The binder, an antibody Fv, covered a patch of strands and loops where exposed backbone lay among hydrophobic and charged side chains. Its target was an ATP synthase F1 complex delta/epsilon subunit N-terminal domain-containing protein from unclassified Candidatus Rokubacteria.

Target sequence: MTGIFKVSIFDQGRKLYDAVASQVTLPGVEGELAVLDFHGPMISLLKAGRISVDGKYLPIRQGVALVDRNELLVLVER

Starting design: VH: EVKLLESGGGLVQPGGSQKLSCAASGFTFSNFVMSWVRQAPGKGLEWIGEIQSSGSQMNYTPSLKDKFIISRDNAKNTLYLQMSKVRSEDTALYYCARLFSNYGDYWGQGTTLTVSS VL: DIVMTQAAFSNPVTLGTSASISCRSSKSFDDEDLGLILYWYLQKPGQSPQLLIYQYSKRASGVPDRFSSSGSGTDFTLRISRVEAEDVGVYYCAQASFDDLTFGGGTKLEIK

Modelled complex:
């Protein structure tokens, strides 16, 4: 397996995840999004649903995802 | 080659404290979530908890939350498990693990803690 | 607070035949969730656990295709076709959520 990127997930300032991952899926408002390494820069609004990080999932009510320079930042409300 | 080597087990009196260590090599330790799992003699696996890569956040099995403290020293590539007020039911083989489903799992050989009655 | 329940022993099997290891969760999972949360491990005698199946149905590296996973809702099965002597050990199912990992009690595979 190759292709990893840094992932940080926050809930109201509390860091829920802070490590590398190879695949993240997000419940984007326009549909499910998959984030892999070398993903281009983006900002996406998240609806109620589930985030998955390499086989672990997190239910959320809403959020925002930001990808920049091979890092994913996700701000969520549970 | 990924290697995880636990140490610090041995015989401990009930009510005592013990700190286990896990030396990591063969990967960038500071990039990964690390876990402790234990196995009492003749029993199944019990996840104790995990610590995020920076060391700033830990998650624990709820019944163990106030008894165990997981920490890490990324400069020394070392994971720690601090145990307090140990009891006979804490007698177990303690595994250090990197549980990361898409990268494969890596487990140490474990270190045995024995709590005398 | 998800509990994973397994019988302590499988029905004994003859080498070369199929075995099934059952696992039951306290929470029902829909098919979308299963691809995210269900794992199977083998612990051979005297060894550390090894991952067999991750994310419900994906085989870990080096795991032969005679191992497969199935099930839905609360009932899950690991199937081992053409059981070999090296398959002896204790099989654990596990569920992983974001801040929790729960193993079943383990099922010992017995050979006739």
């Amino acid at each position: 397996m190759t292709g990893i990127f840094k992932v940080s997930i926050f809930d109201q300032g509390r860091k829920l995840y802070d490590a590398v991952a190879s695949q993240v899926t997000l419940p984007g408002v326009e549909g499910e999004l998959a984030v892999l390494d070398f993903h281009g820069p983006m900002i996406s609004l998240l609806k109620a649903g589930r985030i998955s990080v390499d086989g672990k999932y997190l239910p959320i009510r809403q959020g925002v995802a930001l990808v920049d320079r091979n890092e994913l930042l996700v701000l969520v409300e549970r | 080659e990924v290697k995880l080597l636990e140490s610090g087990g041995g015989l401990v009196q009930p009510g005592g404290s013990q700190k286990l260590s896990c030396a990591a090599s063969g990967f960038t330790f500071s990039n990964f979530v690390m876990s402790w799992v234990r196995q009492a003699p003749g029993k199944g696996l019990e996840w104790i908890g995990e610590i995020q890569s920076s060391g700033s956040q830990m998650n624990y099995t709820p019944s163990l939350k106030d008894k165990f403290i997981i920490s890490r020293d990324n400069a020394k590539n070392t994971l720690y498990l601090q145990m307090s007020k140990v009891r006979s039911e804490d007698t177990a083989l303690y595994y250090c693990a990197r549980l990361f489903s898409n990268y494969g799992d890596y487990w140490g050989q474990g270190t045995t803690l024995t709590v005398s009655s | 607070d998800i509990v994973m329940t397994q019988a302590a022993f499988s029905n004994p099997v003859t080498l070369g035949t199929s075995a099934s290891i059952s696992c039951r969760s306290s929470k029902s999972f829909d098919d979308e969730d299963l691809g995210l949360i269900l794992y199977w491990y083998l612990q051979k005698p005297g060894q550390s656990p090894q991952l067999l199946i991750y994310q419900y149905s994906k085989r870990a590296s080096g795991v032969p295709d005679r191992f497969s996973s199935s099930g839905s809702g609360t009932d899950f099965t690991l199937r081992i076709s053409r059981v070999e002597a090296e398959d002896v050990g204790v099989y654990y199912c596990a569920q992983a959520s974001f801040d929790d990992l729960t193993f079943g009690g383990g099922t010992k595979l017995e050979i006739k």

All structures were predicted, and the binding outcomes were computed from their interfaces, not measured. Numbering is sequential along each chain; binder residues are marked VH or VL, and unmarked residues are the target's.

Initially, VH CDR-H1 and CDR-H2 hydrogen-bonded to the strand carrying Asp18 and Val20, VH CDR-H3 reached Ser22 and Asp54, and VL surrounded Tyr57.

## Step 1

The VH Glu50Gln, VL Tyr39Gly variant was predicted to engage the target less strongly than the starting design, which remained the current lead. VH Glu50 had formed a salt bridge with Lys56, and VL Tyr39 a hydrogen bond to the Gly55 backbone. Removing either the charge or the hydroxyl could have hurt, but the variant could not be placed reliably.

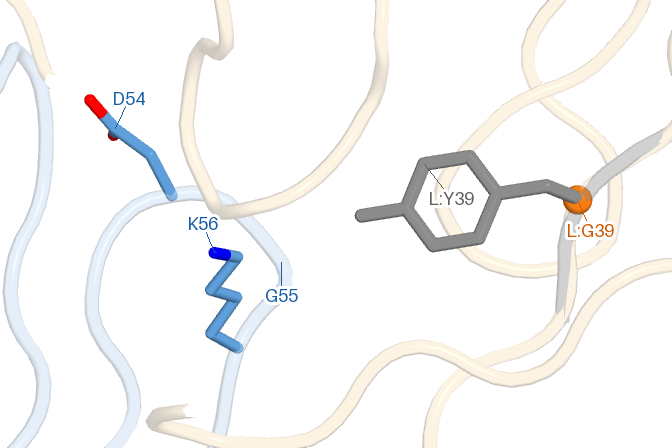
VL Tyr39Gly is overlaid on the earlier pose near Gly55 and Lys56, with the old side chain gray, the new orange and target residues blue. Each close-up shows one of several predicted models, with close polar atoms joined by dashes; the text follows the consensus of the predictions, so the two can differ.

## Step 2

Put simply, VH Gln52Met, VH Ser101Arg and VL Ser97Lys made the modelled binder stick more tightly, and all were kept. VH Met52 traded a hydrogen bond to the Asp18 backbone for packing against Tyr17 and Asp18, plausibly suiting its flexible, nonpolar side chain. VH Arg101 brought a like charge near Lys56, VL Lys97 only grazed that lysine, and VH Asn102 lost its bond to Ser22; none of these obviously explained the gain.

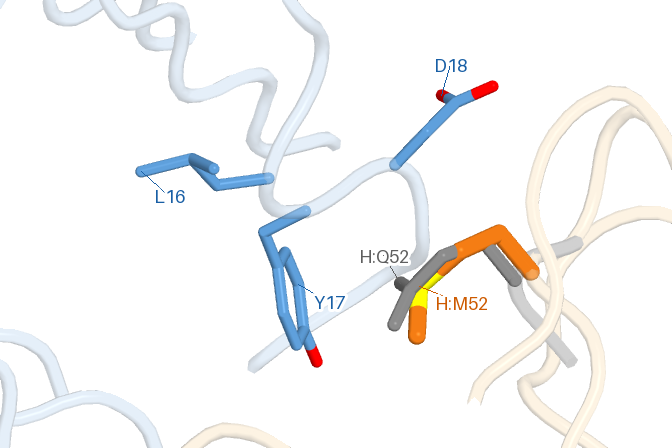
VH Gln52Met is shown beside Leu16, Tyr17 and Asp18.

## Step 3

VH Phe100Ile with VL Ile37Tyr weakened predicted affinity and was dropped. The tyrosine added contact with Ser52, Gly55 and Lys56, but VH Ile100 kept only Asp54, losing the phenylalanine's contact with Val20 and Ala21. That lost hydrophobic cover may have outweighed the additions.

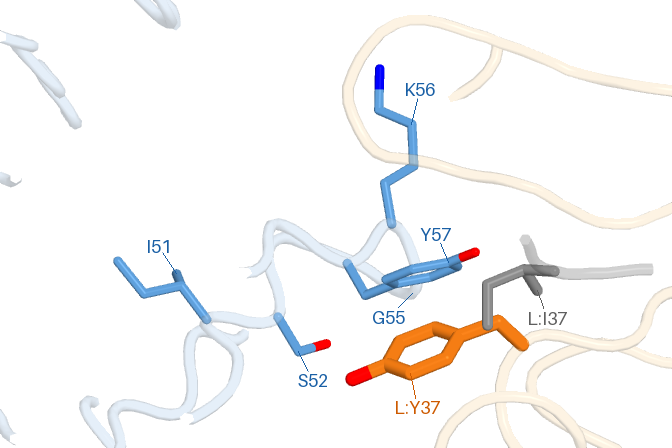
VL Ile37Tyr is shown with Ser52, Gly55, Lys56 and Tyr57.

## Step 4

Within the binder, VH Arg101Gly and VL Gly35Leu decreased computed affinity, so the current lead stood. Repulsion near Lys56 was removed and the leucine settled against Arg50 and Tyr57, yet VL Phe98 lost contact with Val53. Adding one glycine and removing another may have unsettled the loops.

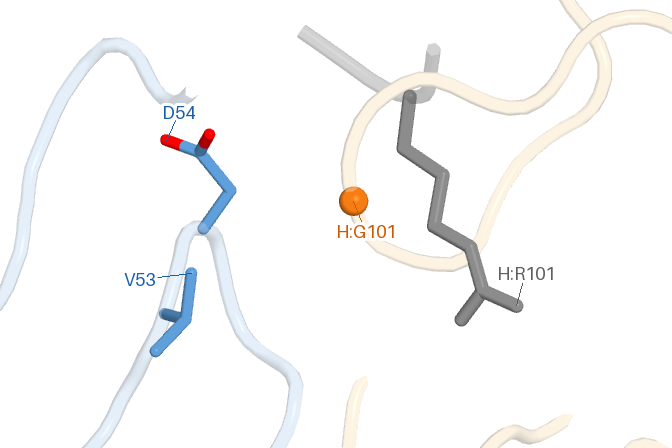
VH Arg101Gly appears near Val53 and Asp54, with the old binder overlaid on the new pose.

## Step 5

The VH Asn31Asp, VH Gln57Val variant was predicted to engage the target more strongly than the current lead, and replaced it. VH Asp31 preserved the backbone hydrogen bond and packing with Val20. VH Val57 rested against Lys15, which glutamine had only brushed, perhaps exploiting the lysine's hydrocarbon stem. Nearby, VH Ser54 gained a backbone hydrogen bond to Asp18.

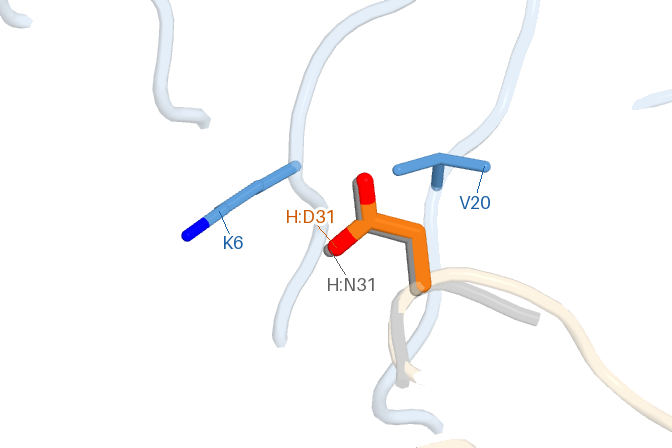
VH Asn31Asp is shown with Lys6 and Val20.

## Step 6

VH Tyr103Glu and VL Ile37Ser made the modelled binder stick more tightly and were carried forward. The glutamate merely skimmed Ser22, where tyrosine had packed, while the serine retained isoleucine's contact with Tyr57. These contacts did not explain the improvement.

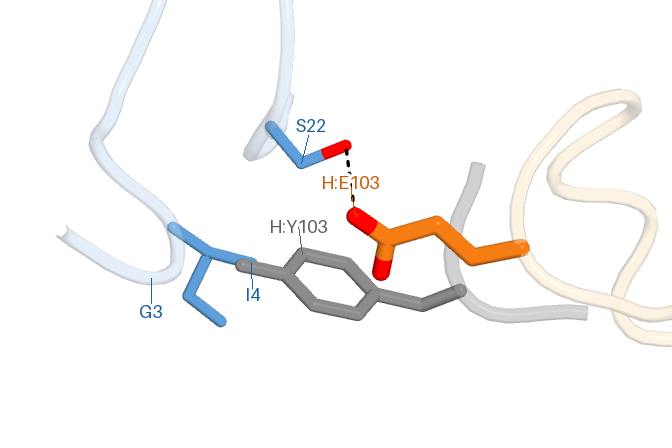
VH Tyr103Glu is shown with Gly3, Ile4 and Ser22.

## Step 7

Together, VH Met52Gly, VH Asn102Met and VH Glu103Ser weakened predicted affinity and were discarded. Glycine gave up the packing against Tyr17 and Asp18, methionine could not reproduce asparagine's hydrogen bonds to Gln23 and Asp54, and serine lost a faint contact with Ser22. Either of the first two losses seemed a plausible cause.

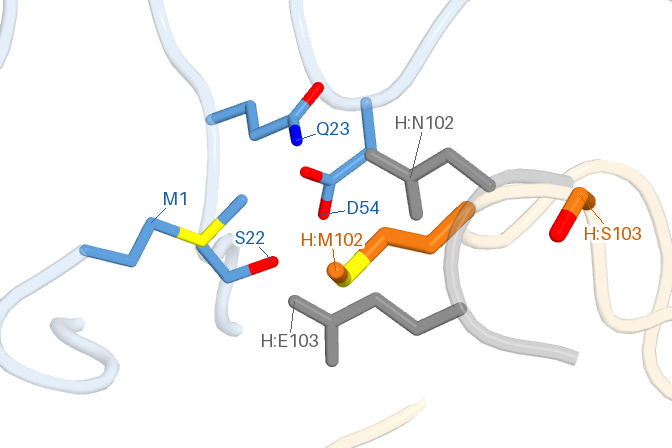
VH Asn102Met and VH Glu103Ser are shown with Ser22, Gln23 and Asp54.

## Step 8

The VH Met52Ser and VL Leu34Gly mutations decreased computed affinity and were not kept. Serine hydrogen-bonded to Asp18 but no longer reached Tyr17; the glycine lightly touched Arg50 and Pro59, where leucine had made no lasting contact. Alongside steps 2 and 7, this suggested that nonpolar reach from VH position 52 mattered more than a hydrogen bond.

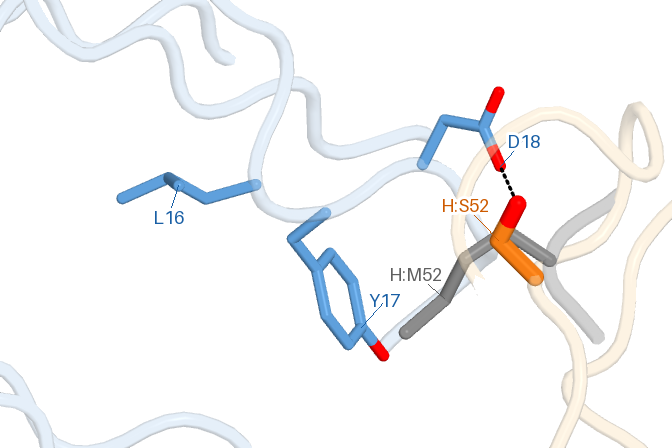
VH Met52Ser is shown beside Leu16, Tyr17 and Asp18.

## Step 9

The VH Ser53Tyr, VH Ser56Thr variant was predicted to engage the target far less strongly than the current lead, and was set aside. VH Tyr53 kept the backbone pairing with Asp18 but lost serine's other hydrogen bonds there and its packing against Ala19. The threonine, like its predecessor, only grazed Lys15, so bulk at VH position 53 was the likelier problem.

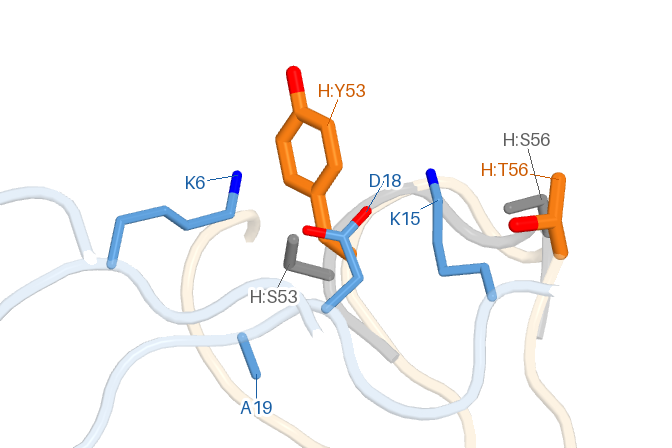
VH Ser53Tyr and VH Ser56Thr are shown with Lys15, Asp18 and Ala19.

## Step 10

Put simply, VH Ser54Ile, VL Tyr39Phe and VL Gln55Met made the modelled binder stick far less tightly, and none was retained. The original residues had respectively hydrogen-bonded to Asp18, hydrogen-bonded to the Gly55 backbone and packed against Gly55. Removing the hydroxyls may have been costly, but no trustworthy arrangement emerged to reveal new contacts.

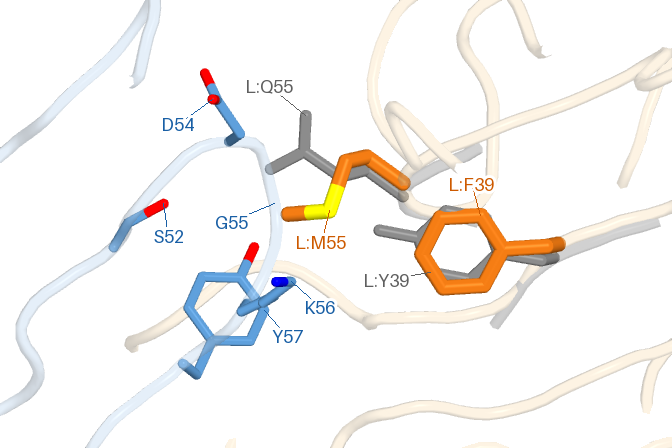
VL Gln55Met and VL Tyr39Phe are overlaid on the earlier pose near Asp54, Gly55 and Lys56.

## Step 11

VH Glu103His, VL Ser37Leu and VL Gln55Val greatly weakened predicted affinity, leaving the current lead in place. The binder shifted: histidine met Ile4 and Val20 instead of Ser22, leucine met Lys15 and Tyr17 instead of Tyr57, and valine brushed Ala19 instead of covering Gly55. Hydrogen bonds from VH Ser53 to Asp18 and VH Asn102 to Asp54 disappeared, and the new packing apparently could not compensate.

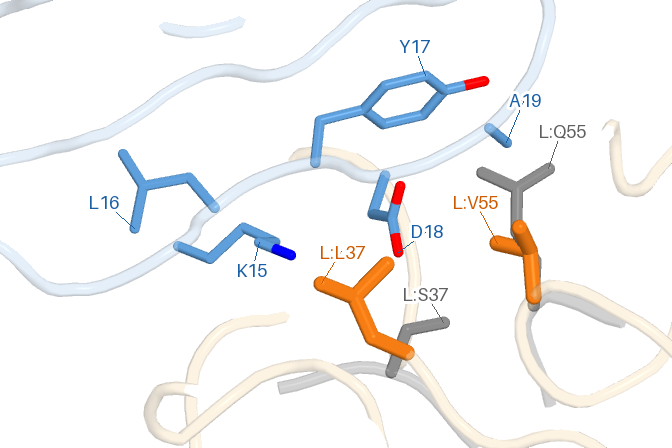
VL Ser37Leu and VL Gln55Val appear near Lys15, Tyr17 and Ala19, with the old binder overlaid on the new pose.

## Step 12

Within the binder, VH Ser54Val and VH Phe100Tyr decreased computed affinity and were dropped. Valine replaced hydrogen bonding to Asp18 with simple packing, probably a poor exchange beside a carboxylate, and VH Ser53 also lost a bond there. The tyrosine gave up phenylalanine's hydrophobic contacts with Ile4 and Val20 and scarcely reached Asp54.

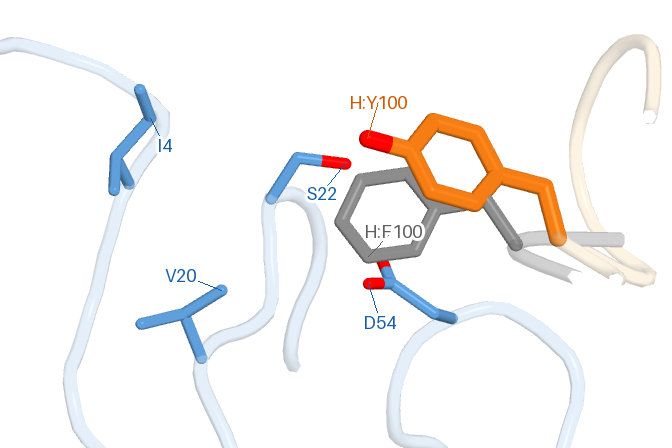
VH Phe100Tyr is shown with Ile4, Val20, Ser22 and Asp54.

## Step 13

The VH Ser53Ala, VL Ala96Gly variant was predicted to engage the target more strongly and became the current lead. Despite losing the hydroxyl, VH Ala53 held Asp18 through its backbone and still packed against Ala19, suggesting that smallness mattered most. VL position 96 made no persistent contact before or after, but VL Phe98 regained backbone pairing with Tyr57, perhaps helped by a more flexible loop.

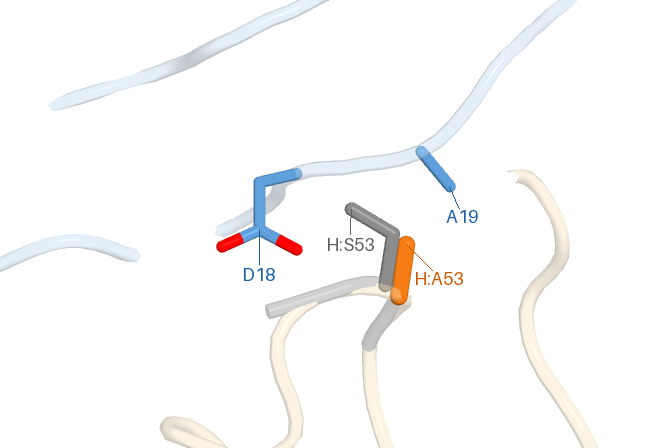
VH Ser53Ala is shown beside Asp18 and Ala19.

## Step 14

VH Val33Ala and VL Leu34Ala left the modelled binder sticking about as tightly as before, and the current lead stayed. VH Ala33 lost valine's packing against Tyr17 and just brushed Ala19, while VL position 34 still grazed Pro59. VH Asn102 also lost its packing against Gln23. These losses appeared tolerable.

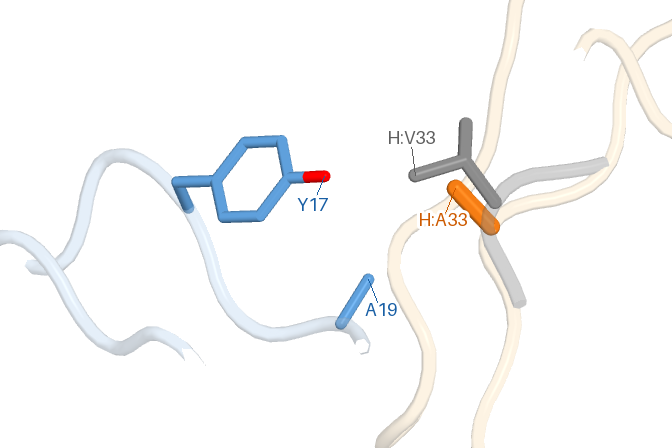
VH Val33Ala is shown with Tyr17 and Ala19.

## Step 15

VH Gly104Pro with VL Leu34Ala sharply weakened predicted affinity and was rejected. Neither new residue held a target contact. Since the alanine had been tolerated in step 14, proline was the likelier cause, perhaps by distorting CDR-H3. Elsewhere, VH Asn102 lost its hydrogen bond to Ser22, VH Ala53 a bond to Asp18, and VH Val33 its contact with Tyr17.

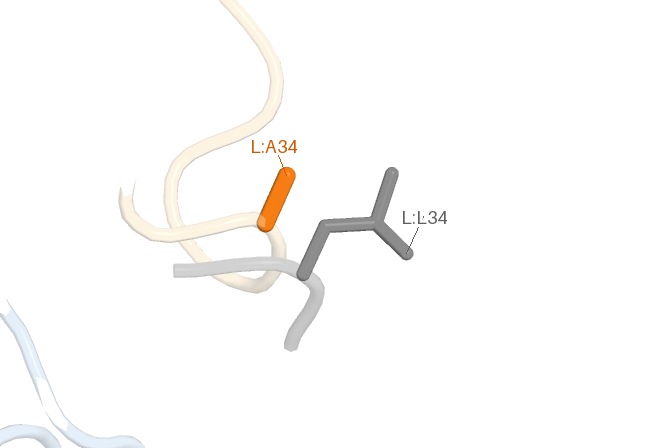
VL Leu34Ala is shown with no target residue close enough to draw.

## Step 16

The VH Asn102Gly and VL Leu36Ile mutations decreased computed affinity and were not adopted. Glycine lacked asparagine's hydrogen bond to Ser22 and packing against Gln23, whereas isoleucine, like leucine, only skimmed Arg50 and Tyr57. As in step 7, the missing amide was a plausible cause.

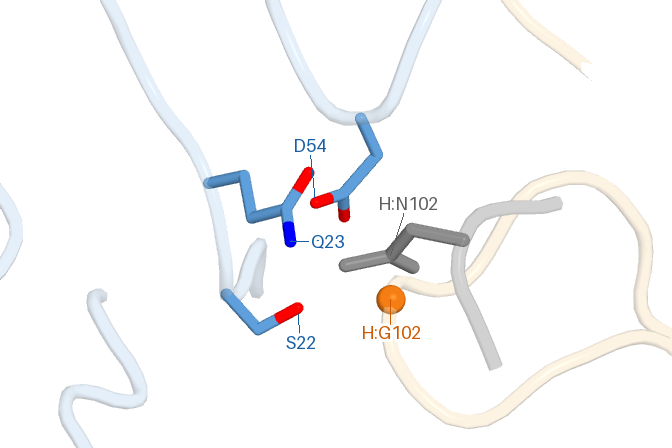
VH Asn102Gly is shown with Ser22, Gln23 and Asp54.

## The final design

The best design came from step 13 and included the mutations of steps 2, 5 and 6. Its interface was confidently modelled, and its predicted binding was far stronger than at the start.

Final design: VH: EVKLLESGGGLVQPGGSQKLSCAASGFTFSDFVMSWVRQAPGKGLEWIGEIMASGSVMNYTPSLKDKFIISRDNAKNTLYLQMSKVRSEDTALYYCARLFRNEGDYWGQGTTLTVSS VL: DIVMTQAAFSNPVTLGTSASISCRSSKSFDDEDLGLSLYWYLQKPGQSPQLLIYQYSKRASGVPDRFSSSGSGTDFTLRISRVEAEDVGVYYCAQGKFDDLTFGGGTKLEIK

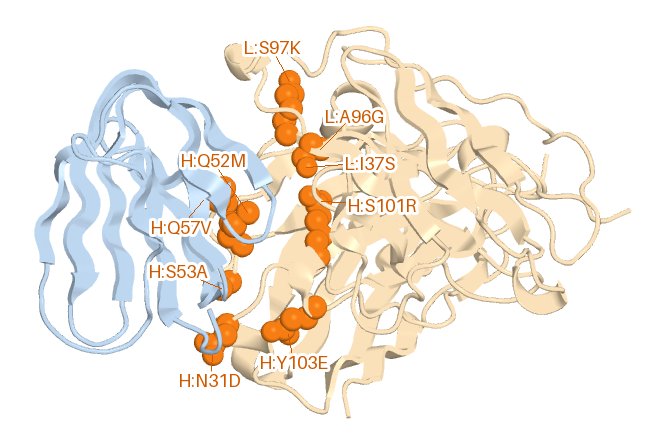
The final complex is shown with the target pale blue, the binder pale orange and side chains that differ from the start as orange spheres.

Because mutations always came in groups, individual preferences remained inferences. The predictions favored a binder that paired its backbone with the target's strands: VH position 31 with Val20, VH position 53 with Asp18, and VL Phe98 with Tyr57. That phenylalanine, never mutated, also covered a hydrophobic patch including Ile9, Leu16, Val53 and Leu58.

Around these anchors, they favored nonpolar VH Met52, VH Val57 and VH Phe100, small residues at VH position 53 and VL position 37, and matched polar partners: VH Glu50 for Lys56, VH Ser54 for Asp18, VH Asn102 for Ser22 and VL Tyr39 for the Gly55 backbone. They disfavored stripping those polar groups, shortening VH Met52, adding bulk at VH position 53, making VL Gln55 nonpolar or replacing VH Gly104 with proline.